# Designing a nanobody against a thioredoxin-like protein

The target was a thioredoxin-like fold domain-containing protein from Ignavibacterium, possibly a single domain of it.

Target sequence: MDLTLIVKDNCDACLRVEKALIKLADKRKEIILTVVNIKDLPQPKTQICPALFVNQELYSYGDFNEDKLIAYLQKQYDNGACKNAVYKSN

The binder was a 124-residue nanobody, numbered here sequentially rather than by an antibody scheme.

Starting sequence: DVQLVESGGGLVHPGGSLRLSCAASGRTISNYAVGWFRQAPGKDREFVAAITGSGGSTYYADSVQGRFTISRDNDKNSVYLQMNSLKPEDTAVYYCAAARRYYRVFDSSYYDYWGRGTQVTVSS

Computed backbone of the complex, before any changes:
Amino acid sequence: MDLTLIVKDNCDACLRVEKALIKLADKRKEIILTVVNIKDLPQPKTQICPALFVNQELYSYGDFNEDKLIAYLQKQYDNGACKNAVYKSN
Amino acid sequence: DVQLVESGGGLVHPGGSLRLSCAASGRTISNYAVGWFRQAPGKDREFVAAITGSGGSTYYADSVQGRFTISRDNDKNSVYLQMNSLKPEDTAVYYCAAARRYYRVFDSSYYDYWGRGTQVTVSS
Repeated sequence: MDLTLIVKDNCDACLRVEKALIKLADKRKEIILTVVNIKDLPQPKTQICPALFVNQELYSYGDFNEDKLIAYLQKQYDNGACKNAVYKSN
Repeated sequence: DVQLVESGGGLVHPGGSLRLSCAASGRTISNYAVGWFRQAPGKDREFVAAITGSGGSTYYADSVQGRFTISRDNDKNSVYLQMNSLKPEDTAVYYCAAARRYYRVFDSSYYDYWGRGTQVTVSS
């Protein structure tokens, strides 16, 4: 699961969310956390930071609910694994 | 343990093209983020391009946007940098780097594994 966090300088909410996501990724080895500062993006997809993307789709702005995010990630994994198994068995 | 080996560097005229390869051994890097960084003599190492793990998102420095393309070939456990419309200011040693699970794309200090580099020279 690819998590991308877009942050900006001098942003307390960005620091808070990044720290929370680092802890989550330590607990869950399937998570890859990519952090990008908005100043390094030539055409950013969003004006609001922090912005959390899951598999390239916007998930949330600001603080997030960890239990809801975990449930969302599990649902995405289960759907992908089911589809892949069907195709391979053909 | 991951070893990265860059290849494909060389001498090319301005406007020319080169394709750099980063071959990994020791472990499969299909889920690793892979970045290219470069360093010219007397300058700081700078970010060039990166490709994320399973999602395959790509990022480019402004100076190479539209001219360079990063790609991944999981069957060969390799990442490539196609460099088109090369300019003298692209002259540098190019390094492949990989990050495991947490990294900042444009910050070389967050990449865990590094190759030894390959020289690219763009000159008349």

The site centred on the target's I31–V36 strand, flanked by helix residues E18, I22, A25 and D40, with D2, L41, N55 and Q56 also nearby. The binder's CDR3 paired with this strand through backbone hydrogen bonds, and CDR2 lay alongside.

All structures and outcomes here were computed, and no affinity was measured. Each step was built on and compared with the best design so far, called the reference.

## Step 1: G55Y+V105F

In complex with the target, G55Y+V105F was predicted to be strongly affinity-reducing. In the starting design, binder G55 in CDR2 had made a backbone hydrogen bond to target Q56, while V105 in CDR3 paired with target V35 and packed on V36. The variant could not be placed reliably. Either aromatic ring may have been too bulky.

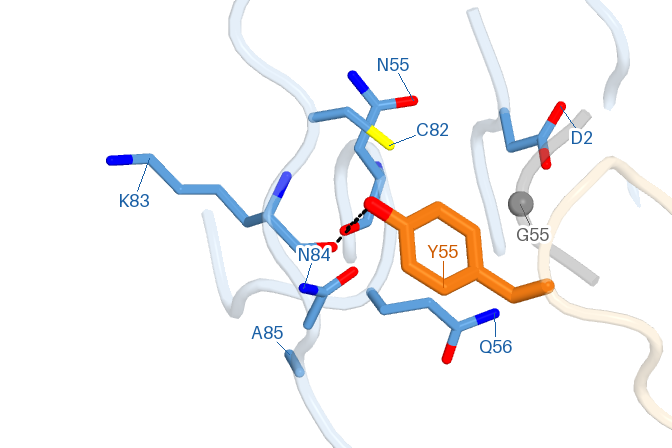
G55Y is shown near target D2, N55 and Q56, with the old side chain gray, the new one orange and target residues blue. Throughout, dashed lines are the polar contacts of just the one model drawn; a bond that most other predictions lack is treated as absent in the text.

## Step 2: Y59F+Y103H

Against the reference, Y59F+Y103H lost heavily on predicted affinity. In CDR2, F59 kept the tyrosine's packing on target V36 and L41 and added T34, which binder V105 now also touched. In CDR3, H103 preserved backbone pairing with target L33 and V35 and packing on T34, but lacked the tyrosine's hydrogen bond to T34. That loss may have contributed, although neither substitution was tested alone.

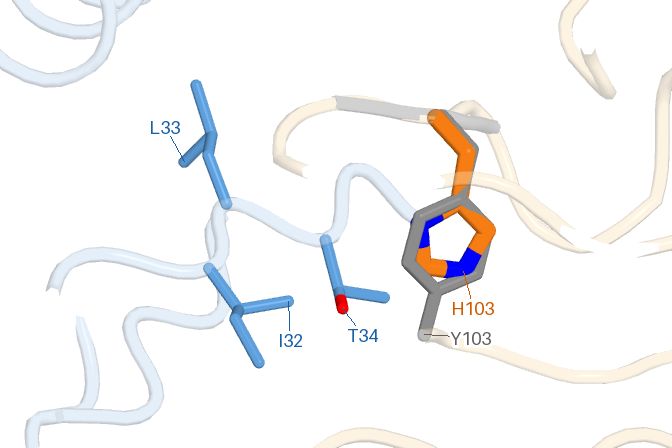
Y103H is shown with target I32, L33 and T34.

## Step 3: S54K+Y103H

For S54K+Y103H, predicted binding went down. Binder S54 in CDR2 had only grazed the target, whereas K54 made a backbone hydrogen bond to target D2. This time H103 retained the hydrogen bond to target T34, and binder Y59 gained packing on that threonine. The contacts did not explain the decline.

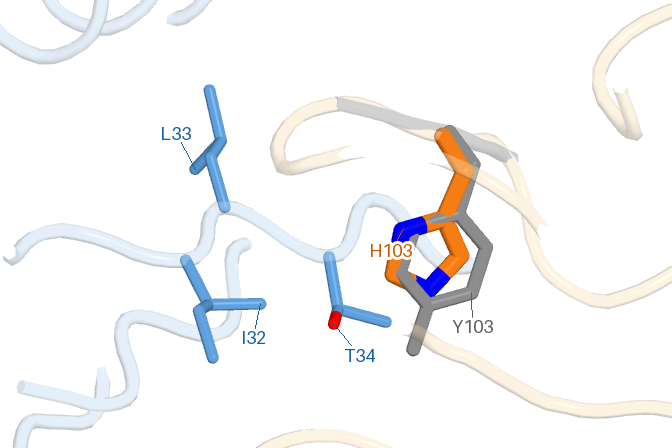
Y103H appears beside target I32, L33 and T34.

## Step 4: Y102L+R104N

Y102L+R104N in the binder was expected to lower affinity sharply. Both CDR3 residues had engaged target E18: Y102 by a hydrogen bond, while packing on I22, L33 and V35, and R104 by a salt bridge, while packing on V35. No dependable pose emerged. Leucine has no hydroxyl and asparagine no charge, so the pair plausibly left the glutamate without its partners.

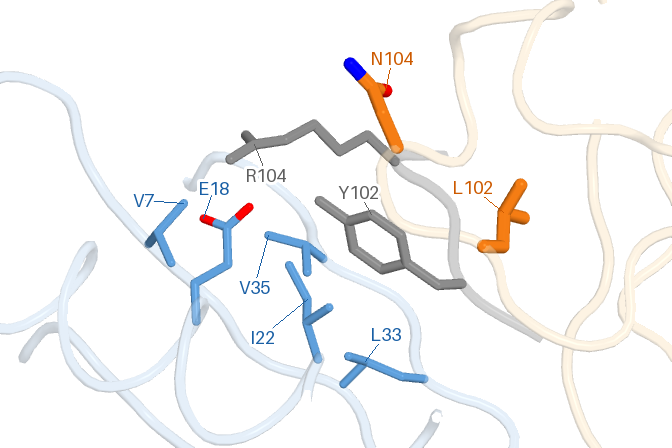
Y102L and R104N are shown with target E18, I22, L33 and V35.

## Step 5: S57N+Y103H

S57N+Y103H was an affinity-reducing change in the modelled complex. In CDR2, N57 packed on target Q56, which serine had only brushed, and binder S54 gained a backbone hydrogen bond to target D2. H103 kept the tyrosine's contacts with the target strand. As in step 3, added contacts accompanied a poorer prediction, with no evident cause.

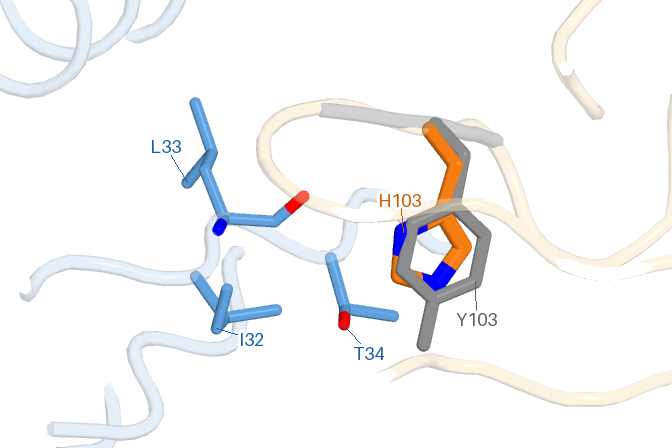
Y103H is drawn against target I32, L33 and T34.

## Step 6: G56Y+S57N

Compared with the reference, G56Y+S57N lost on computed affinity. Binder G56 had made no steady contact, but Y56 and N57 in CDR2 each packed on and hydrogen-bonded to target Q56, the tyrosine through backbone. Binder Y59 also reached target T34. However, binder G55 lost its bond to Q56, suggesting that the loop had rearranged at some cost.

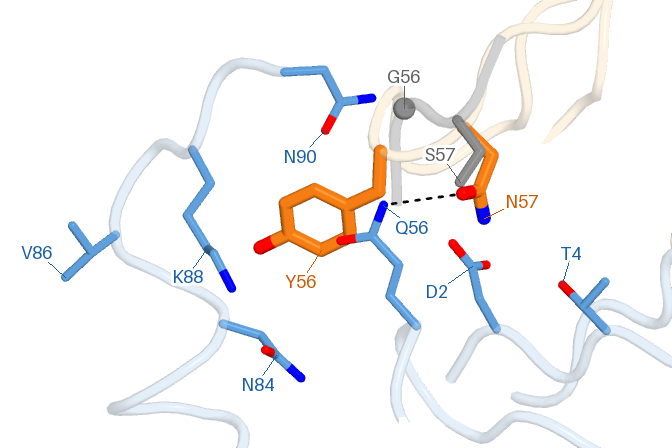
G56Y and S57N are shown near target D2, T4 and Q56.

## Step 7: Y103W+F106N

With Y103W+F106N, predicted binding fell steeply. Binder Y103 had sat in the middle of the strand pairing, and F106, further along CDR3, had packed on target V36 and D40. The variant's position on the target was uncertain. Tryptophan might have crowded the strand, or the small, polar asparagine might have left V36 uncovered.

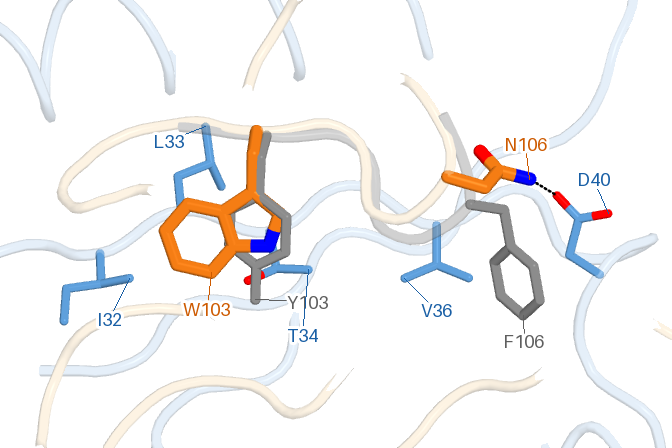
Y103W and F106N are shown with target L33, T34, V36 and D40.

## Step 8: R104K+S109D

R104K+S109D was expected to weaken affinity greatly. Binder R104 had formed the salt bridge to target E18, while S109 in CDR3 had no lasting contact. No trustworthy complex was obtained. Lysine keeps the charge but lacks arginine's flat, multi-donor tip, which may have mattered; the new aspartate could also have disturbed the loop.

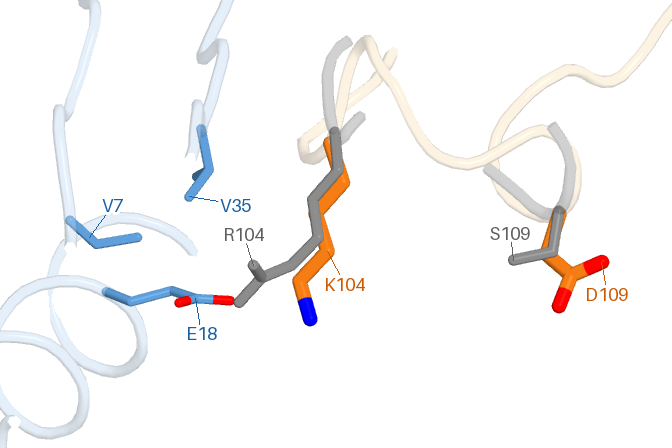
R104K and S109D are shown with target V7, E18 and V35.

## Step 9: G55L+Y103H

In complex with the target, G55L+Y103H was predicted to be affinity-enhancing, and it became the reference. Where glycine had offered only a backbone bond to target Q56, binder L55 packed on target D2, N55 and Q56 and made a backbone hydrogen bond to D2. Binder S54 also bonded to D2, V105 gained packing on target T34, and H103 kept its strand contacts.

Since Y103H had accompanied three declines, leucine was the likelier source of the gain, though it was not isolated. Even polar target residues present carbon surfaces on which an aliphatic side chain can rest.

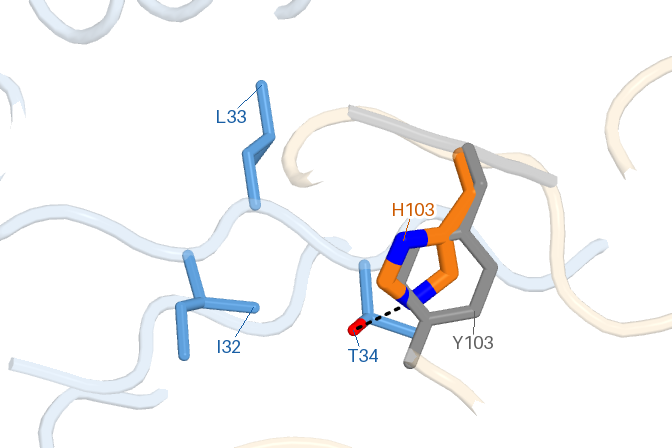
Y103H is shown alongside target I32, L33 and T34.

## Step 10: S54K+V105I

Against the new reference, S54K+V105I won on predicted affinity and was carried forward. Binder K54 kept the backbone bond to target D2 but lost serine's additional hydrogen bond, and L55 stopped packing on D2. I105, β-branched like valine and so suited to a strand, kept the pairing with target V35 and packing on T34 and V36. Binder T52 in CDR2 newly packed on and hydrogen-bonded to T34, which may explain the gain. S54K had accompanied a decline in step 3, so its value was unclear.

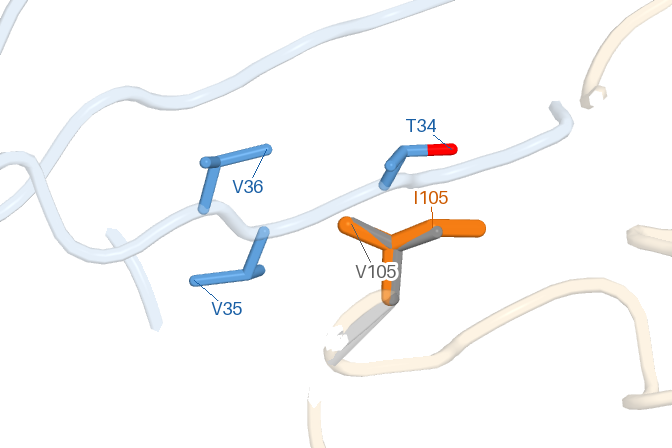
V105I is shown with target T34, V35 and V36.

## Step 11: T52S+Y59I

For T52S+Y59I, computed binding dropped sharply. Binder S52 kept the hydrogen bond to target T34 but, lacking threonine's methyl, lost the packing. I59 only skimmed target T34 and V36, where tyrosine had packed on V36 and L41. Binder S57 gained packing on target Q56, while R101 lost a bond to the target I31 backbone. Thinner coverage of the strand was a plausible cause.

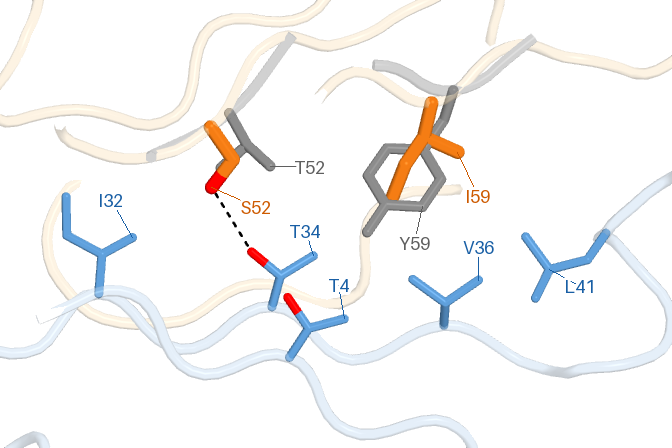
Y59I and T52S are shown with target T34, V36 and L41.

## Step 12: N31D+F106Y

N31D+F106Y was expected to leave affinity about the same, so the reference stood. Binder position 31 in CDR1 only grazed target I32, before and after. Y106 preserved the ring's packing on target V36 and D40 and added a hydrogen bond to the D40 backbone. An exposed hydrogen bond often gains little, because it replaces one with water.

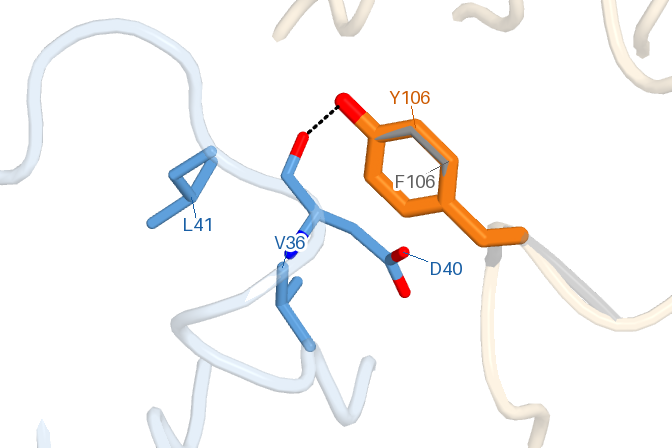
F106Y is shown with target V36, D40 and L41.

## Step 13: Y59F+D112A

Y59F+D112A was an affinity-enhancing change in the modelled complex and became the reference. Binder F59 kept the packing on target V36 and L41 and added T34, a largely nonpolar patch suited to a phenyl ring. Position 112 in CDR3 had no steady contact with either side chain, although removing its charge might have helped indirectly. Y59F had also appeared in the heavy loss of step 2, so any benefit probably depended on context.

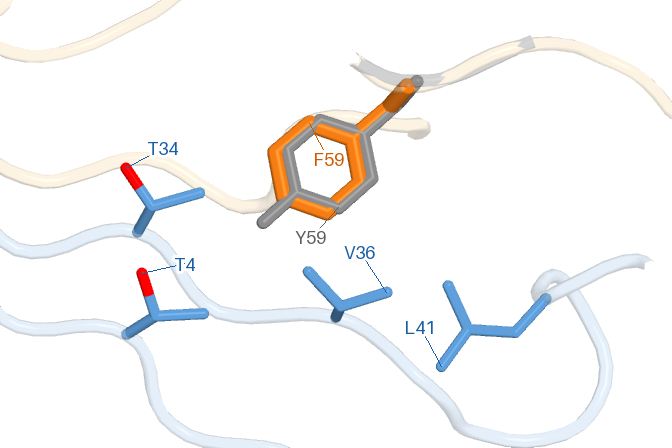
Y59F is shown with target T4, T34, V36 and L41.

## Step 14: G53V+F106W

Against the reference, G53V+F106W lost badly on predicted affinity. Binder G53 in CDR2 had lain at the fringe of target D2 and I32, and F106 had covered target V36 and D40. The variant gave no credible pose. Valine may have denied the loop glycine's backbone freedom, or tryptophan may have been too large for its site.

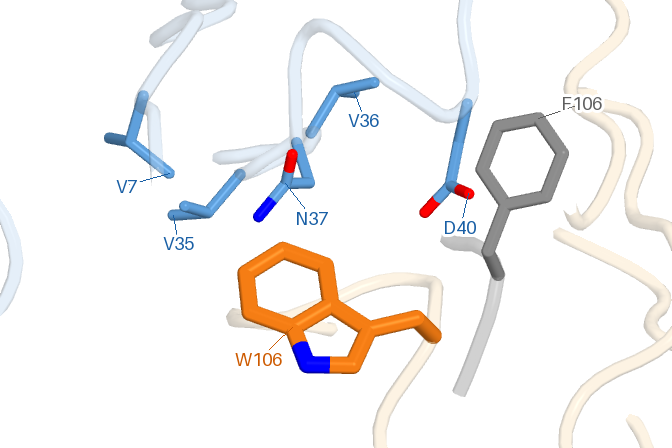
F106W is shown with target V35, V36, N37 and D40.

## Step 15: S30G+G53Y

With S30G+G53Y, predicted binding went far down. Binder S30 in CDR1 had only brushed target I32, and G53 was similarly slight in its contacts. Again the binder could not be placed reliably. Both variants replacing G53 had now fared this way, suggesting that the position needed glycine's small size or flexibility, although each carried another substitution.

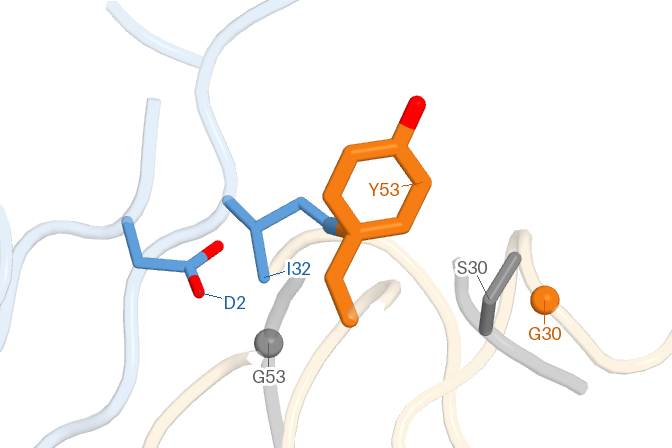
G53Y and S30G are shown with target D2 and I32.

## Step 16: Y102L+I105L

Y102L+I105L was expected to lower affinity for the target. Binder L102 packed on target A25, giving up the tyrosine's hydrogen bond to E18 and packing on I22 and L33. L105 kept the strand pairing and packed on target T34 and V36. Binder D62 gained contact with target P42, while F59 left T34. The lost tyrosine contacts seemed the likeliest cause, consistent with step 4.

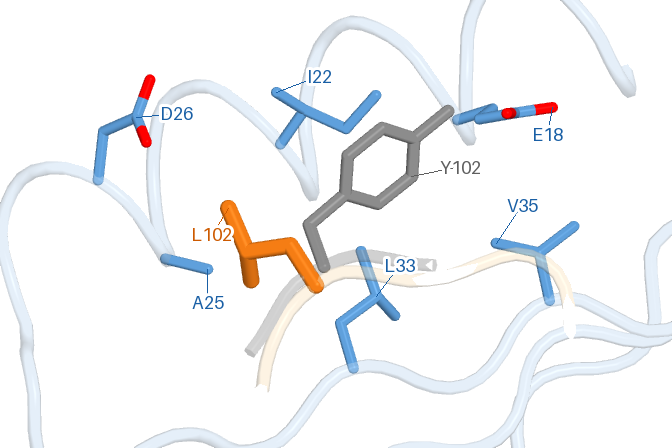
Y102L is shown with target E18, I22, A25 and L33.

## Step 17: N31T+F106R

In the predicted complex, N31T+F106R was strongly affinity-reducing. Binder T31 remained marginal at target I32. R106 still packed on target D40 and formed a salt bridge with it, but lost the ring's packing on V36. Binder I105 picked up V36, and R101 lost its bond to the target I31 backbone. An exposed ion pair was apparently a poor exchange for aromatic packing.

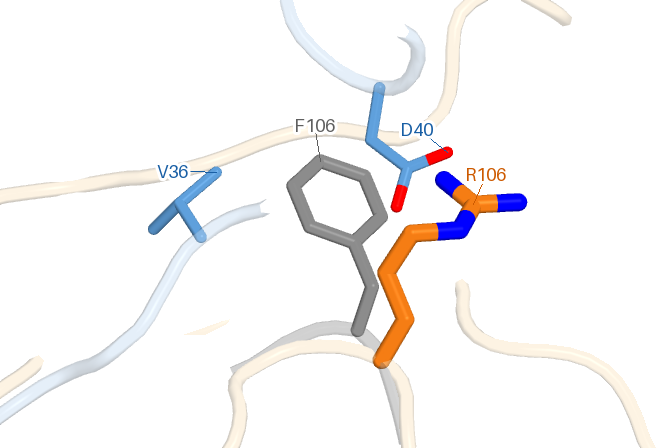
F106R is shown with target V36 and D40.

## Step 18: G53F+Y102R

Beside the reference, G53F+Y102R lost by a wide margin on computed affinity. No reliable pose was found. Arginine at binder position 102 could in principle have paired with target E18, but would be a poor match for the nonpolar I22 and L33 that tyrosine had covered. Replacing G53, next to target D2 and I32, was equally suspect.

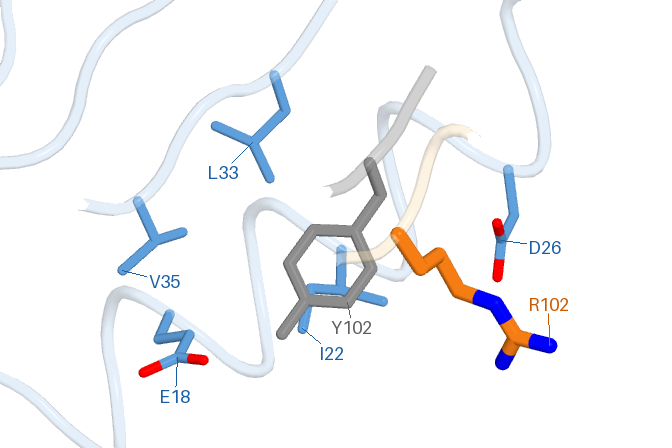
Y102R is shown with target E18, I22, L33 and V35.

## Step 19: L55A+Y102D

For L55A+Y102D, predicted binding fell greatly, and the binding geometry was unresolved. Alanine removed most of the binder side chain that had packed on target N55 and Q56. Aspartate replaced the ring on target I22 and L33 and would bring a negative charge near E18. Either could have accounted for the loss.

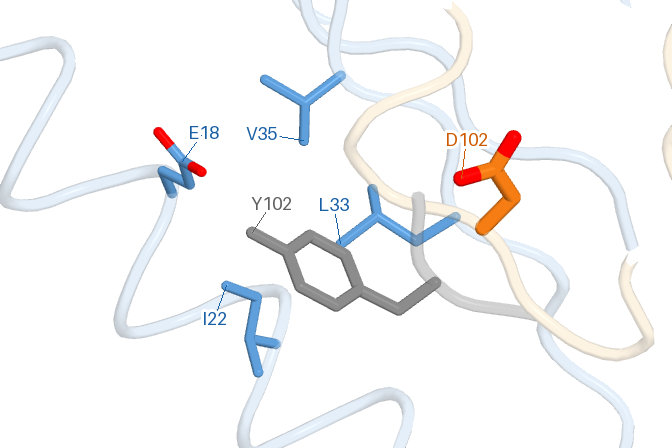
Y102D is shown with target E18, I22, L33 and V35.

## The final design and what the target wants

The best design came from step 13 and carried S54K+G55L+Y59F+Y103H+V105I+D112A. Its predicted binding was far better than that of the start, and its interface was modelled with confidence.

Final sequence: DVQLVESGGGLVHPGGSLRLSCAASGRTISNYAVGWFRQAPGKDREFVAAITGKLGSTFYADSVQGRFTISRDNDKNSVYLQMNSLKPEDTAVYYCAAARRYHRIFDSSYYAYWGRGTQVTVSS

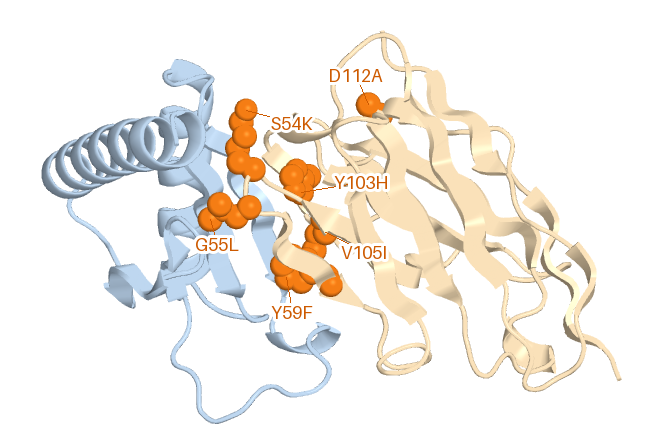
The final complex is shown with the target pale blue, the binder pale orange and side chains that differ from the start as orange spheres.

The predictions favored a CDR3 whose backbone paired with target L33 and V35 through binder positions 101, 103 and 105. R101, never varied, also bonded to the backbone of target A25 and I31, despite lying near the like-charged K29. Tyrosine at binder 102 suited both target E18 and the nonpolar I22 and L33, while arginine at 104 supplied the salt bridge to E18. Histidine or tyrosine at 103 could hydrogen-bond to target T34. Isoleucine or valine fitted at 105, and phenylalanine or tyrosine at 106 covered target V36 and D40.

In CDR2, the predictions favored threonine at 52 against target T34, glycine at 53, leucine at 55 against target N55 and Q56, and an aromatic ring at 59 over target V36 and L41.

Because substitutions came in pairs, individual preferences remained inferences. With that caution, the predictions argued against replacing binder G53, Y102 or R104, placing much larger rings along the paired strand, or trading aromatic packing at 59 and 106 for smaller or charged side chains.